The target was 50S ribosomal protein L22.

Target sequence: MKSRAIEKFIRVSQSKVLRYSREIPPGTLLNDAINRLTFINTKGAKVVKKALESAKANMINIATTHNIDVDDSTFTVEKVSVLKAPSYRRLRPRGRGHADIIQKRNSHIVVEVSDERSKKGEARGN

Starting antibody Fv, numbered sequentially along each chain: VH: EVQLVESGGGLVQPGGSLRLSCVASGLTSDDYYMSWVRQAPGKGLEWVSAIDDEDDETYYSDSVKGRFTISRDSSMNTLYLQMDSLRVEDTAVYFCARTPDPSDLLALPAFFQLPYWGQGTLVTVSS VL: QSVVTQPPSVSAAPGQKVTISCSGGRFGNGIGFLSWYQQLPGTAPKLLIYDLNRRPSGIPDRFSGSKSGTSATLDITGLQTGDEADYYCGTPEDPDVFFVFGGGTKLTVL

Here is the predicted structure of the unmutated complex.
């Protein structure tokens, strides 16, 4: 069983999100990955956590649709992909005919989850 | 080549206000956080506040929340800390600090890594 | 304010090894984002270790970071008198604040 979740056009730069994916290598237990991000209060950590939770919910929905019993403690993260989305420069008015220029950087986040490592009897994350 | 220079420290009475500045040079104006970190005399480091260069999202420690305001110039060369309702326990050296450039040899920009620090500016809150 | 704990002091002789721990009741499994800083007397802090165990350019490999269970550790081998400083861990893994430093550890080289 596999699922994925995609978070598009997140107002966080690719580099600021990639920091968190680096600590979630392929084969990491999904619940451990979610746990690692739970207490980090940055926008990047929150959006990666949200993507992981969405992929978890998608796995459970697939199992329910096919009448399969599933233990979410067996789910592993197979991939966290962070793609650069288009960035824009925006004006923020300050009055008196002046405006600030603000860079708006965006990302797409793709998370893939599987239970196939557990079915093959592979060891849990190293 | 990289320089962070704080200014605006001084002596102030309890309940007073100060504005600290930090001027950065030798760094790109893209993909970073900047932070204020303070150190009371003879004490450890205390993180105070940070700002994200994207949409100027701000973060504060509980000890200063509601009293201090972090901001930056739109040119992204200058960081500010507006300190209001100052207390004796706010007496400290205040450092500004910055995350690496995205092209730095640290492989990826570290949102909480602070390789760049200023010299600090002393704030004394005393009657 | 800080829920991140370090021993207040450690000491060892020149040439020996010292280990400084950093632990917190709220790290969970996220201590992989932890950094270590050295502060020499009268100076600003200097980044020694980032992402638990990675060294910036210019930091000798006798400084190393790792974890043991839910605690992070800084190992310093081949101690030199110039290593006498305060050492701080820092982490974004706190439910109440964006970033927190440990209480600091004073290293004495005897």
């Amino acid at each position: 069983m596999k699922s994925r979740a995609i978070e598009k056009f997140i107002r966080v730069s690719q580099s600021k999100v990639l920091r968190y994916s680096r600590e979630i290598p392929p084969g990491t237990l999904l619940n451990d990955a979610i746990n690692r991000l739970t207490f980090i209060n940055t926008k990047g950590a929150k959006v990666v956590k949200k993507a992981l939770e969405s992929a978890k919910a998608n796995m459970i929905n697939i199992a329910t649709t096919h009448n399969i019993d599933v233990d979410d403690s067996t789910f592993t993260v197979e991939k966290v992909s962070v793609l650069k989305a288009p960035s824009y420069r925006r004006l923020r008015p300050r009055g008196r005919g002046h405006a600030d220029i603000i860079q708006k950087r965006n990302s797409h986040i793709v998370v893939e989850v599987s239970d196939e490592r557990s079915k093959k009897g592979e060891a849990r994350g190293n | 080549e990289v320089q962070l220079v704080e200014s605006g420290g001084g002596l102030v009475q309890p309940g007073g206000s100060l504005r600290l500045s930090c001027v950065a040079s030798g760094l790109t104006s893209d993909d970073y956080y900047m932070s204020w970190v303070r150190q009371a005399p003879g004490k450890g480091l205390e993180w105070v506040s940070a700002i994200d260069d994207e949409d100027d999202e701000t973060y504060y420690s509980d000890s200063v929340k509601g009293r201090f305001t972090i901001s930056r110039d739109s040119s992204m060369n200058t960081l500010y800390l507006q300190m209001d309702s100052l207390r004796v326990e706010d007496t400290a050296v205040y450092f500004c600090a910055r995350t690496p450039d995205p092209s730095d040899l640290l492989a990826l920009p570290a949102f909480f890594q602070l390789p760049y620090w200023g010299q600090g500016t002393l704030v004394t809150v005393s009657s | 304010q800080s829920v991140v704990t370090q021993p207040p002091s450690v000491s060892a002789a020149p040439g020996q090894k010292v280990t400084i721990s950093c632990s917190g009741g709220r790290f969970g499994n996220g201590i992989g984002f932890l950094s270590w800083y050295q502060q020499l007397p009268g100076t600003a802090p200097k980044l020694l270790i980032y992402d638990l165990n990675r060294r910036p350019s210019g930091i000798p490999d006798r400084f190393s970071g790792s974890k043991s269970g839910t605690s992070a550790t800084l190992d310093i081998t081949g101690l030199q008198t110039g290593d006498e400083a305060d050492y701080y861990c820092g982490t974004p893994e706190d439910p109440d604040v964006f970033f927190v430093f440990g209480g600091g550890t004073k290293l004495t080289v005897l």

None of these binders was made or assayed, so every structure and binding effect is a prediction.

The first candidate combined heavy-chain proline 109 to alanine with light-chain arginine 54 to lysine, and it scored below the starting baseline. In CDR-H3, Pro109 had grazed target Arg19, whereas alanine grazed target Glu23 and Arg36. The CDR-L2 mutation withdrew a positive charge from beside target Arg22, but the pose shifted and, despite some new salt bridges, heavy-chain Tyr32 and Tyr33 lost hold of target Lys16. Those losses may have outweighed the gains.

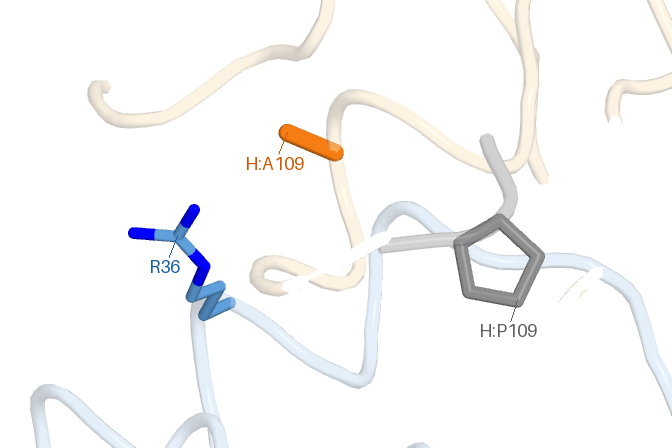
Heavy-chain proline 109 to alanine near target Arg36, with the old binder overlaid on the new pose (old side chain gray, new orange, target blue). Dashes in these pictures mark polar contacts in a single prediction; a bond that most other predictions lack is treated as absent in the text.

Heavy-chain aspartate 30 to leucine, together with heavy-chain leucine 106 to isoleucine, was predicted to diminish binding sharply. Asp30 in CDR-H1 had formed a salt bridge with target Arg105, while Leu106 in CDR-H3 had only brushed target Arg22. The variant could not be placed reliably. The lost charge pair seemed the likelier cause, though neither mutation was tried alone.

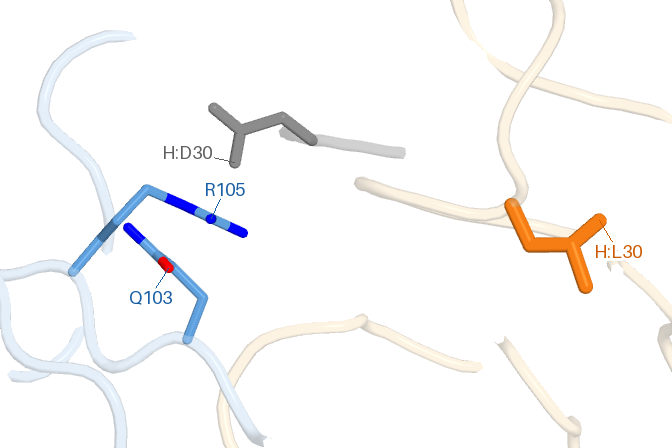
Heavy-chain aspartate 30 to leucine, overlaid on the earlier pose beside target Gln103 and Arg105.

With heavy-chain aspartate 53 to proline, predicted affinity was lower. This CDR-H2 aspartate had paired with target Lys16, and proline made no lasting contact. Heavy-chain Glu54 moved its salt bridge from target Arg105 to Lys16, which suggested that the loop covered one basic residue at another's expense.

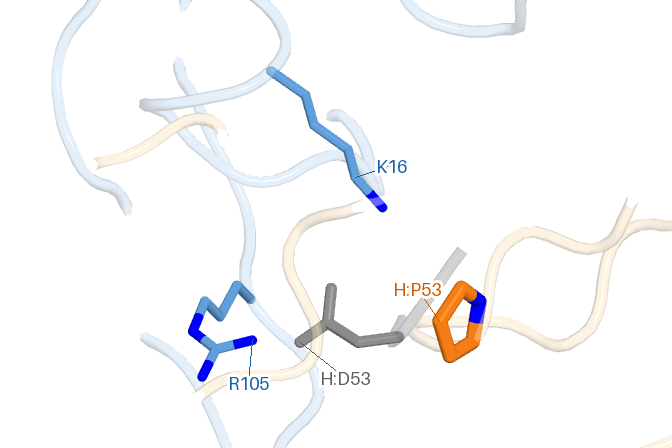
Heavy-chain aspartate 53 to proline, with target Lys16 and Arg105.

Light-chain asparagine 29 to threonine and phenylalanine 33 to tryptophan, both in CDR-L1, left predicted affinity about the same. Tryptophan retained the packing against target Tyr20, Glu23 and Ile40 and also reached Arg36, while threonine gave up faint contacts with target Asn35 and Arg36. The larger ring appeared tolerated, but the starting design remained the baseline.

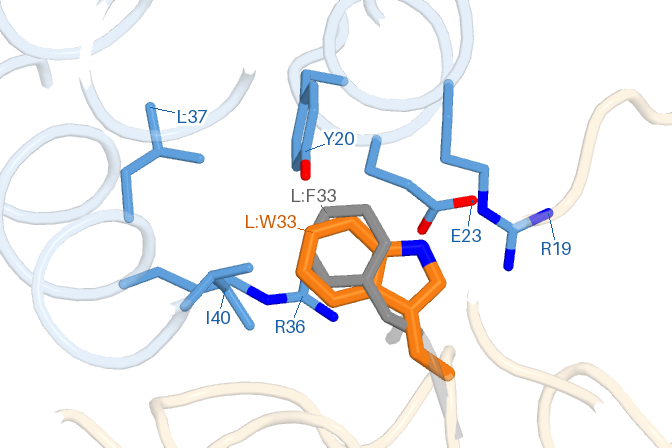
Light-chain phenylalanine 33 to tryptophan among target Tyr20, Glu23, Arg36 and Ile40.

A candidate carrying heavy-chain tyrosine 33 to threonine and light-chain arginine 26 to tyrosine scored far below the baseline. Tyr33 in CDR-H1 had rested against target Lys16, and Arg26 in CDR-L1 had just reached target Phe39. No dependable pose emerged, perhaps because threonine was too short to replace the ring beside the lysine.

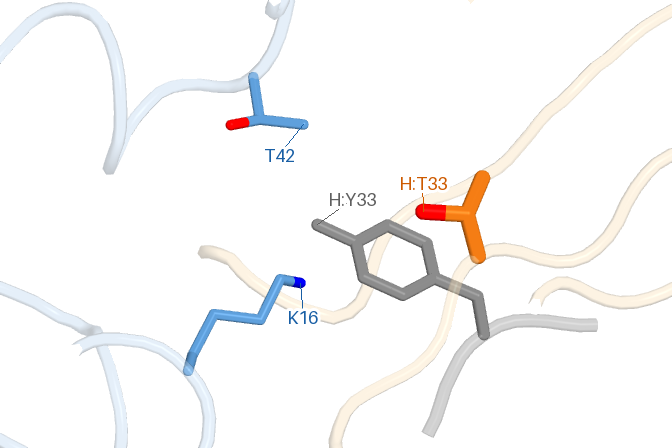
Heavy-chain tyrosine 33 to threonine, with target Lys16 and Thr42.

Heavy-chain tyrosine 33 to serine, made alone, was expected to reduce affinity greatly. It removed the same ring from beside target Lys16, and again the binding mode became uncertain. Both small hydroxyl residues had now fared badly, suggesting that the position needed a broad surface against the lysine's hydrocarbon stem.

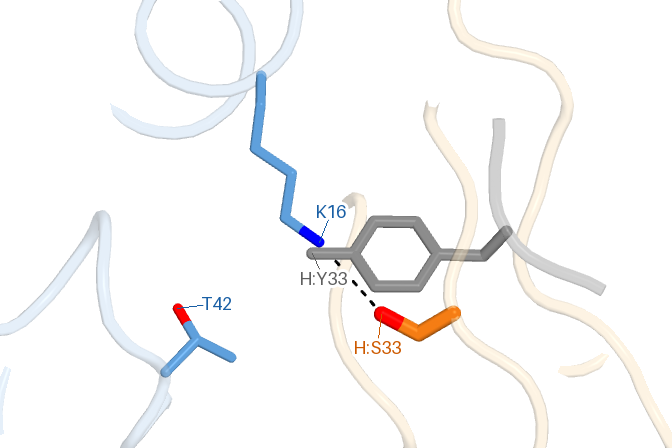
Heavy-chain tyrosine 33 to serine, with target Lys16 and Thr42.

Light-chain glycine 30 to tryptophan was predicted to boost binding. Lacking a side chain, this CDR-L1 glycine had scarcely met target Arg36. Tryptophan lay against target Tyr20, Glu23, Arg36, Leu37 and Ile40 and hydrogen-bonded to the Arg36 backbone. Elsewhere, heavy-chain Ser75 gained a hydrogen bond to target Asp100, and light-chain Glu93 left target Ile40. The gain probably came from covering a partly nonpolar patch with a large, flat ring. This candidate became the baseline.

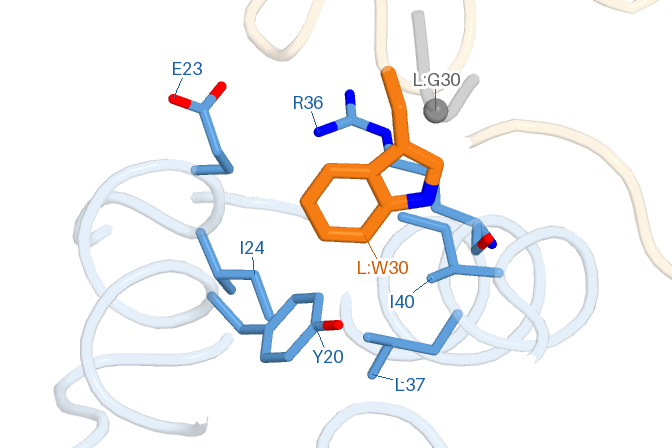
Light-chain glycine 30 to tryptophan among target Tyr20, Glu23, Ile24, Arg36, Leu37 and Ile40.

Predicted affinity was much lower with heavy-chain phenylalanine 112 to tyrosine plus light-chain phenylalanine 98 to tyrosine. Phe112 in CDR-H3 had nestled against target Tyr20, Ile40 and Thr42, and Phe98 in CDR-L3 had also met that threonine. The variant had no trustworthy pose. Burying a hydroxyl without a partner is costly, which may have applied at either site.

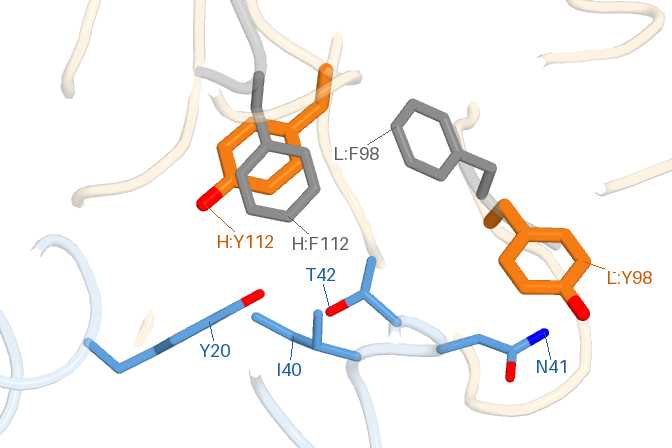
Heavy-chain phenylalanine 112 and light-chain phenylalanine 98, each to tyrosine, overlaid on the earlier pose near target Tyr20, Ile40 and Thr42.

Heavy-chain aspartate 52 to phenylalanine scored far below the baseline. The CDR-H2 aspartate had both packed against target Lys16 and formed a salt bridge with it. Phenylalanine removed the charge and added bulk, and either change could explain why no clear binding mode was found.

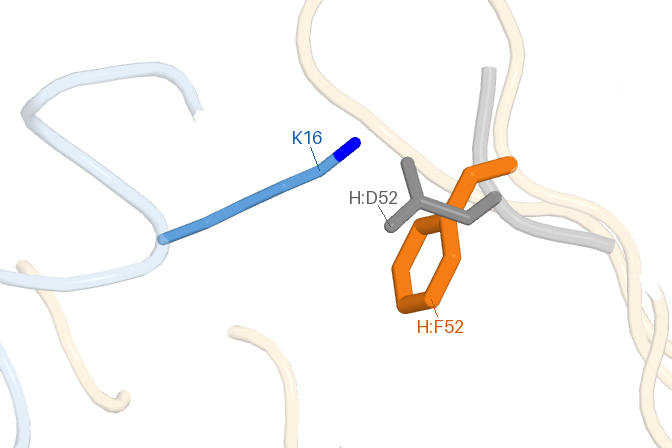
Heavy-chain aspartate 52 to phenylalanine, overlaid on the earlier pose beside target Lys16.

Pairing heavy-chain aspartate 31 to arginine with heavy-chain phenylalanine 112 to tyrosine was expected to reduce affinity severely. Asp31 in CDR-H1 had hydrogen-bonded to target Ser13 and Ser15, and arginine brought a positive charge toward an already basic region. The complex could not be modelled with confidence. Repulsion was plausible, but so was harm from Tyr112, now shared by two poorly scoring candidates.

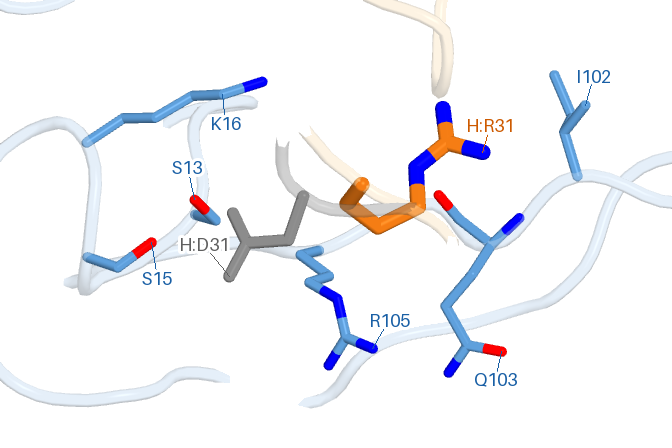
Heavy-chain aspartate 31 to arginine, overlaid on the earlier pose near target Ser13, Ser15, Lys16 and Arg105.

Light-chain asparagine 29 to valine scored about level with the baseline and was not kept. Its packing moved from target Arg36 to Phe39. Heavy-chain Asp31 gained a salt bridge with target Arg105, while losses included the contact between light-chain Trp30 and target Tyr20. The exchanges seemed to cancel.

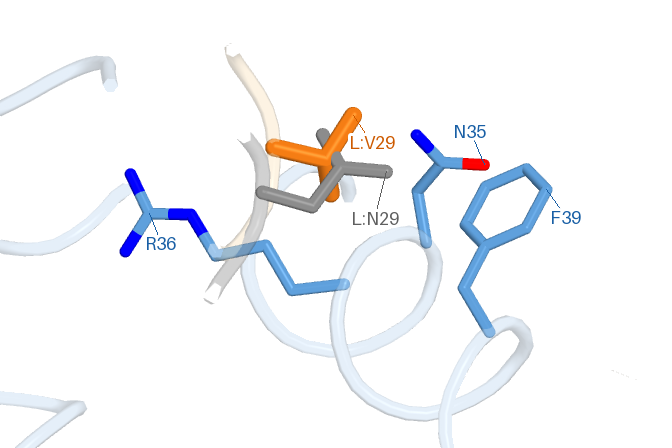
Light-chain asparagine 29 to valine, with target Asn35, Arg36 and Phe39.

Light-chain tryptophan 30 to lysine was predicted to diminish binding. Lysine touched target Arg36 and Asn126 but lost the backbone hydrogen bond and the packing against target Tyr20, Glu23, Leu37 and Ile40. A slender, positive side chain apparently could not substitute for the ring, so tryptophan stayed.

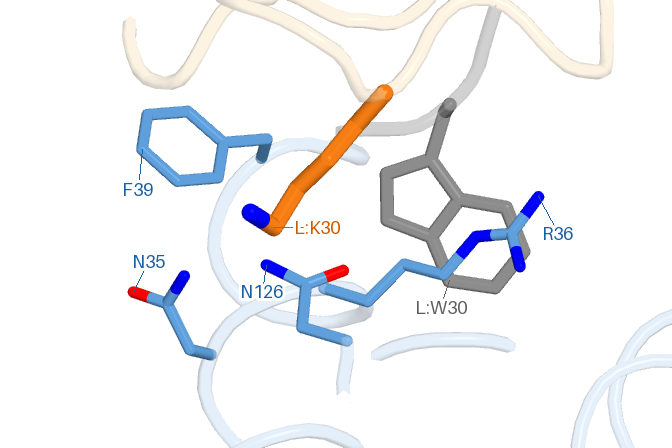
Light-chain tryptophan 30 to lysine near target Arg36, Phe39 and Asn126, with the old binder overlaid on the new pose.

For heavy-chain alanine 110 to glutamine with light-chain aspartate 94 to valine, predicted affinity was far lower. Ala110 in CDR-H3 had sat against target Arg19, whereas glutamine found no stable partner. In CDR-L3, the backbone hydrogen bond from Asp94 to target Phe39 gave way to one from valine to target Asn41. The binder shifted, and heavy-chain Asp30, Asp31 and Tyr32 lost bonds to target Arg105, Ser13 and Lys16, respectively. Either mutation may have caused this wider disruption.

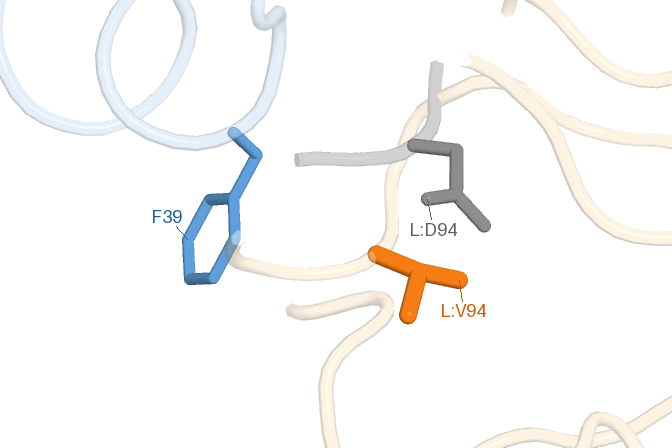
Light-chain aspartate 94 to valine, with target Phe39.

Heavy-chain aspartate 52 to tyrosine was predicted to diminish binding greatly. As with phenylalanine, the carboxylate facing target Lys16 was gone and no reliable pose remained. A hydroxyl on the ring apparently did not make up for the lost charge or the added size.

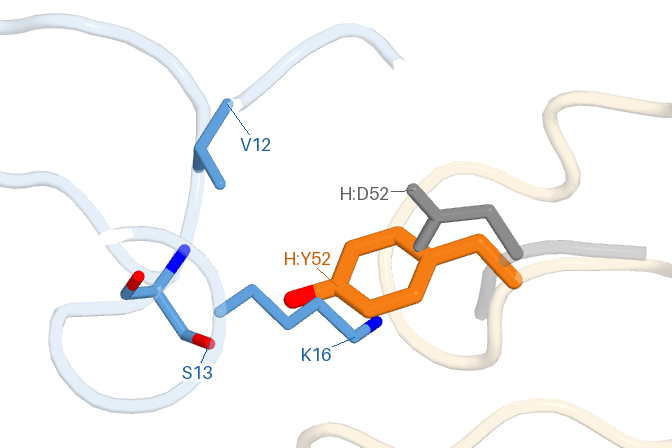
Heavy-chain aspartate 52 to tyrosine, overlaid on the earlier pose near target Val12, Ser13 and Lys16.

Heavy-chain glutamate 54 to asparagine, combined with light-chain proline 95 to phenylalanine, was expected to enhance affinity. In CDR-H2, asparagine kept glutamate's packing against target Arg105 and the hydrogen bond to its backbone. In CDR-L3, phenylalanine lost proline's contact with target Phe39. These direct contacts did not explain the gain, but a resettling of CDR-H2 might have. Heavy-chain Asp55 traded its salt bridge with target Lys43 for a backbone hydrogen bond with target Gln103, and heavy-chain Glu57 came to rest on Lys43. Against that, heavy-chain Asp56 neared the like-charged target Asp100, and light-chain Trp30 and heavy-chain Ser75 lost their hydrogen bonds. Both mutations were kept, with neither individually credited.

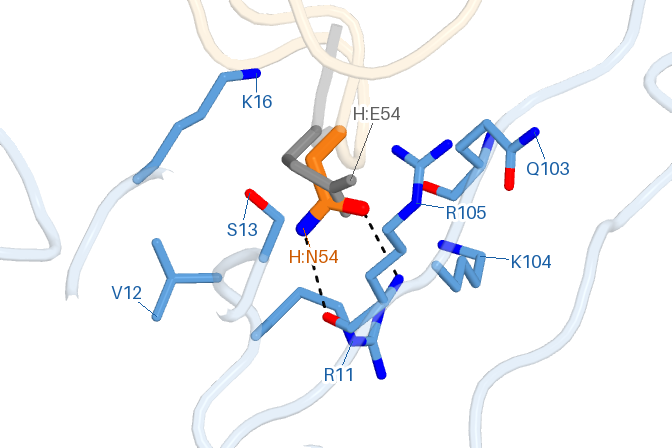
Heavy-chain glutamate 54 to asparagine among target Arg11, Ser13, Lys16, Gln103 and Arg105.

The best design thus carried light-chain Trp30 and Phe95 and heavy-chain Asn54. It scored far above the start, and its interface was predicted with moderate confidence.

Final sequence: VH: EVQLVESGGGLVQPGGSLRLSCVASGLTSDDYYMSWVRQAPGKGLEWVSAIDDNDDETYYSDSVKGRFTISRDSSMNTLYLQMDSLRVEDTAVYFCARTPDPSDLLALPAFFQLPYWGQGTLVTVSS VL: QSVVTQPPSVSAAPGQKVTISCSGGRFGNWIGFLSWYQQLPGTAPKLLIYDLNRRPSGIPDRFSGSKSGTSATLDITGLQTGDEADYYCGTPEDFDVFFVFGGGTKLTVL

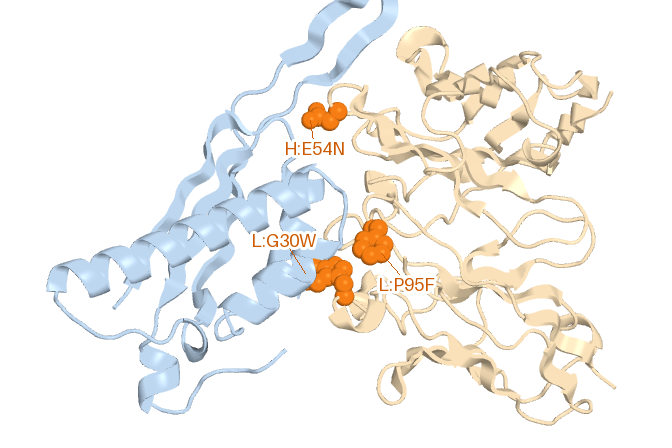
The final complex, with the target pale blue, the binder pale orange and side chains that differ from the start as orange spheres.

Overall, the predictions favored a binder that met this target's basic residues with short acidic side chains and its nonpolar patches with aromatic rings. Target Lys16 was central, surrounded by heavy-chain Asp31, Asp52 and Asp53 and the ring of Tyr33, while heavy-chain Asp30 paired with target Arg105. Not every acid was needed, since heavy-chain position 54 accepted a neutral amide. Around target Tyr20, Glu23, Arg36, Ile40 and Thr42, the favored design used light-chain Trp30, Phe33 and Phe98 and heavy-chain Phe111 and Phe112. Tryptophan at light-chain position 30 was the clearest single gain, while neighboring position 29 tolerated change.

The predictions argued most directly against an aromatic at heavy-chain position 52, proline at 53, a small residue at 33, and glycine or lysine at light-chain position 30. With less certainty, because the mutations came in pairs, they also disfavored removing the CDR-H1 acids, adding hydroxyls to the phenylalanines beside target Thr42, and enlarging heavy-chain Ala110 while replacing light-chain Asp94.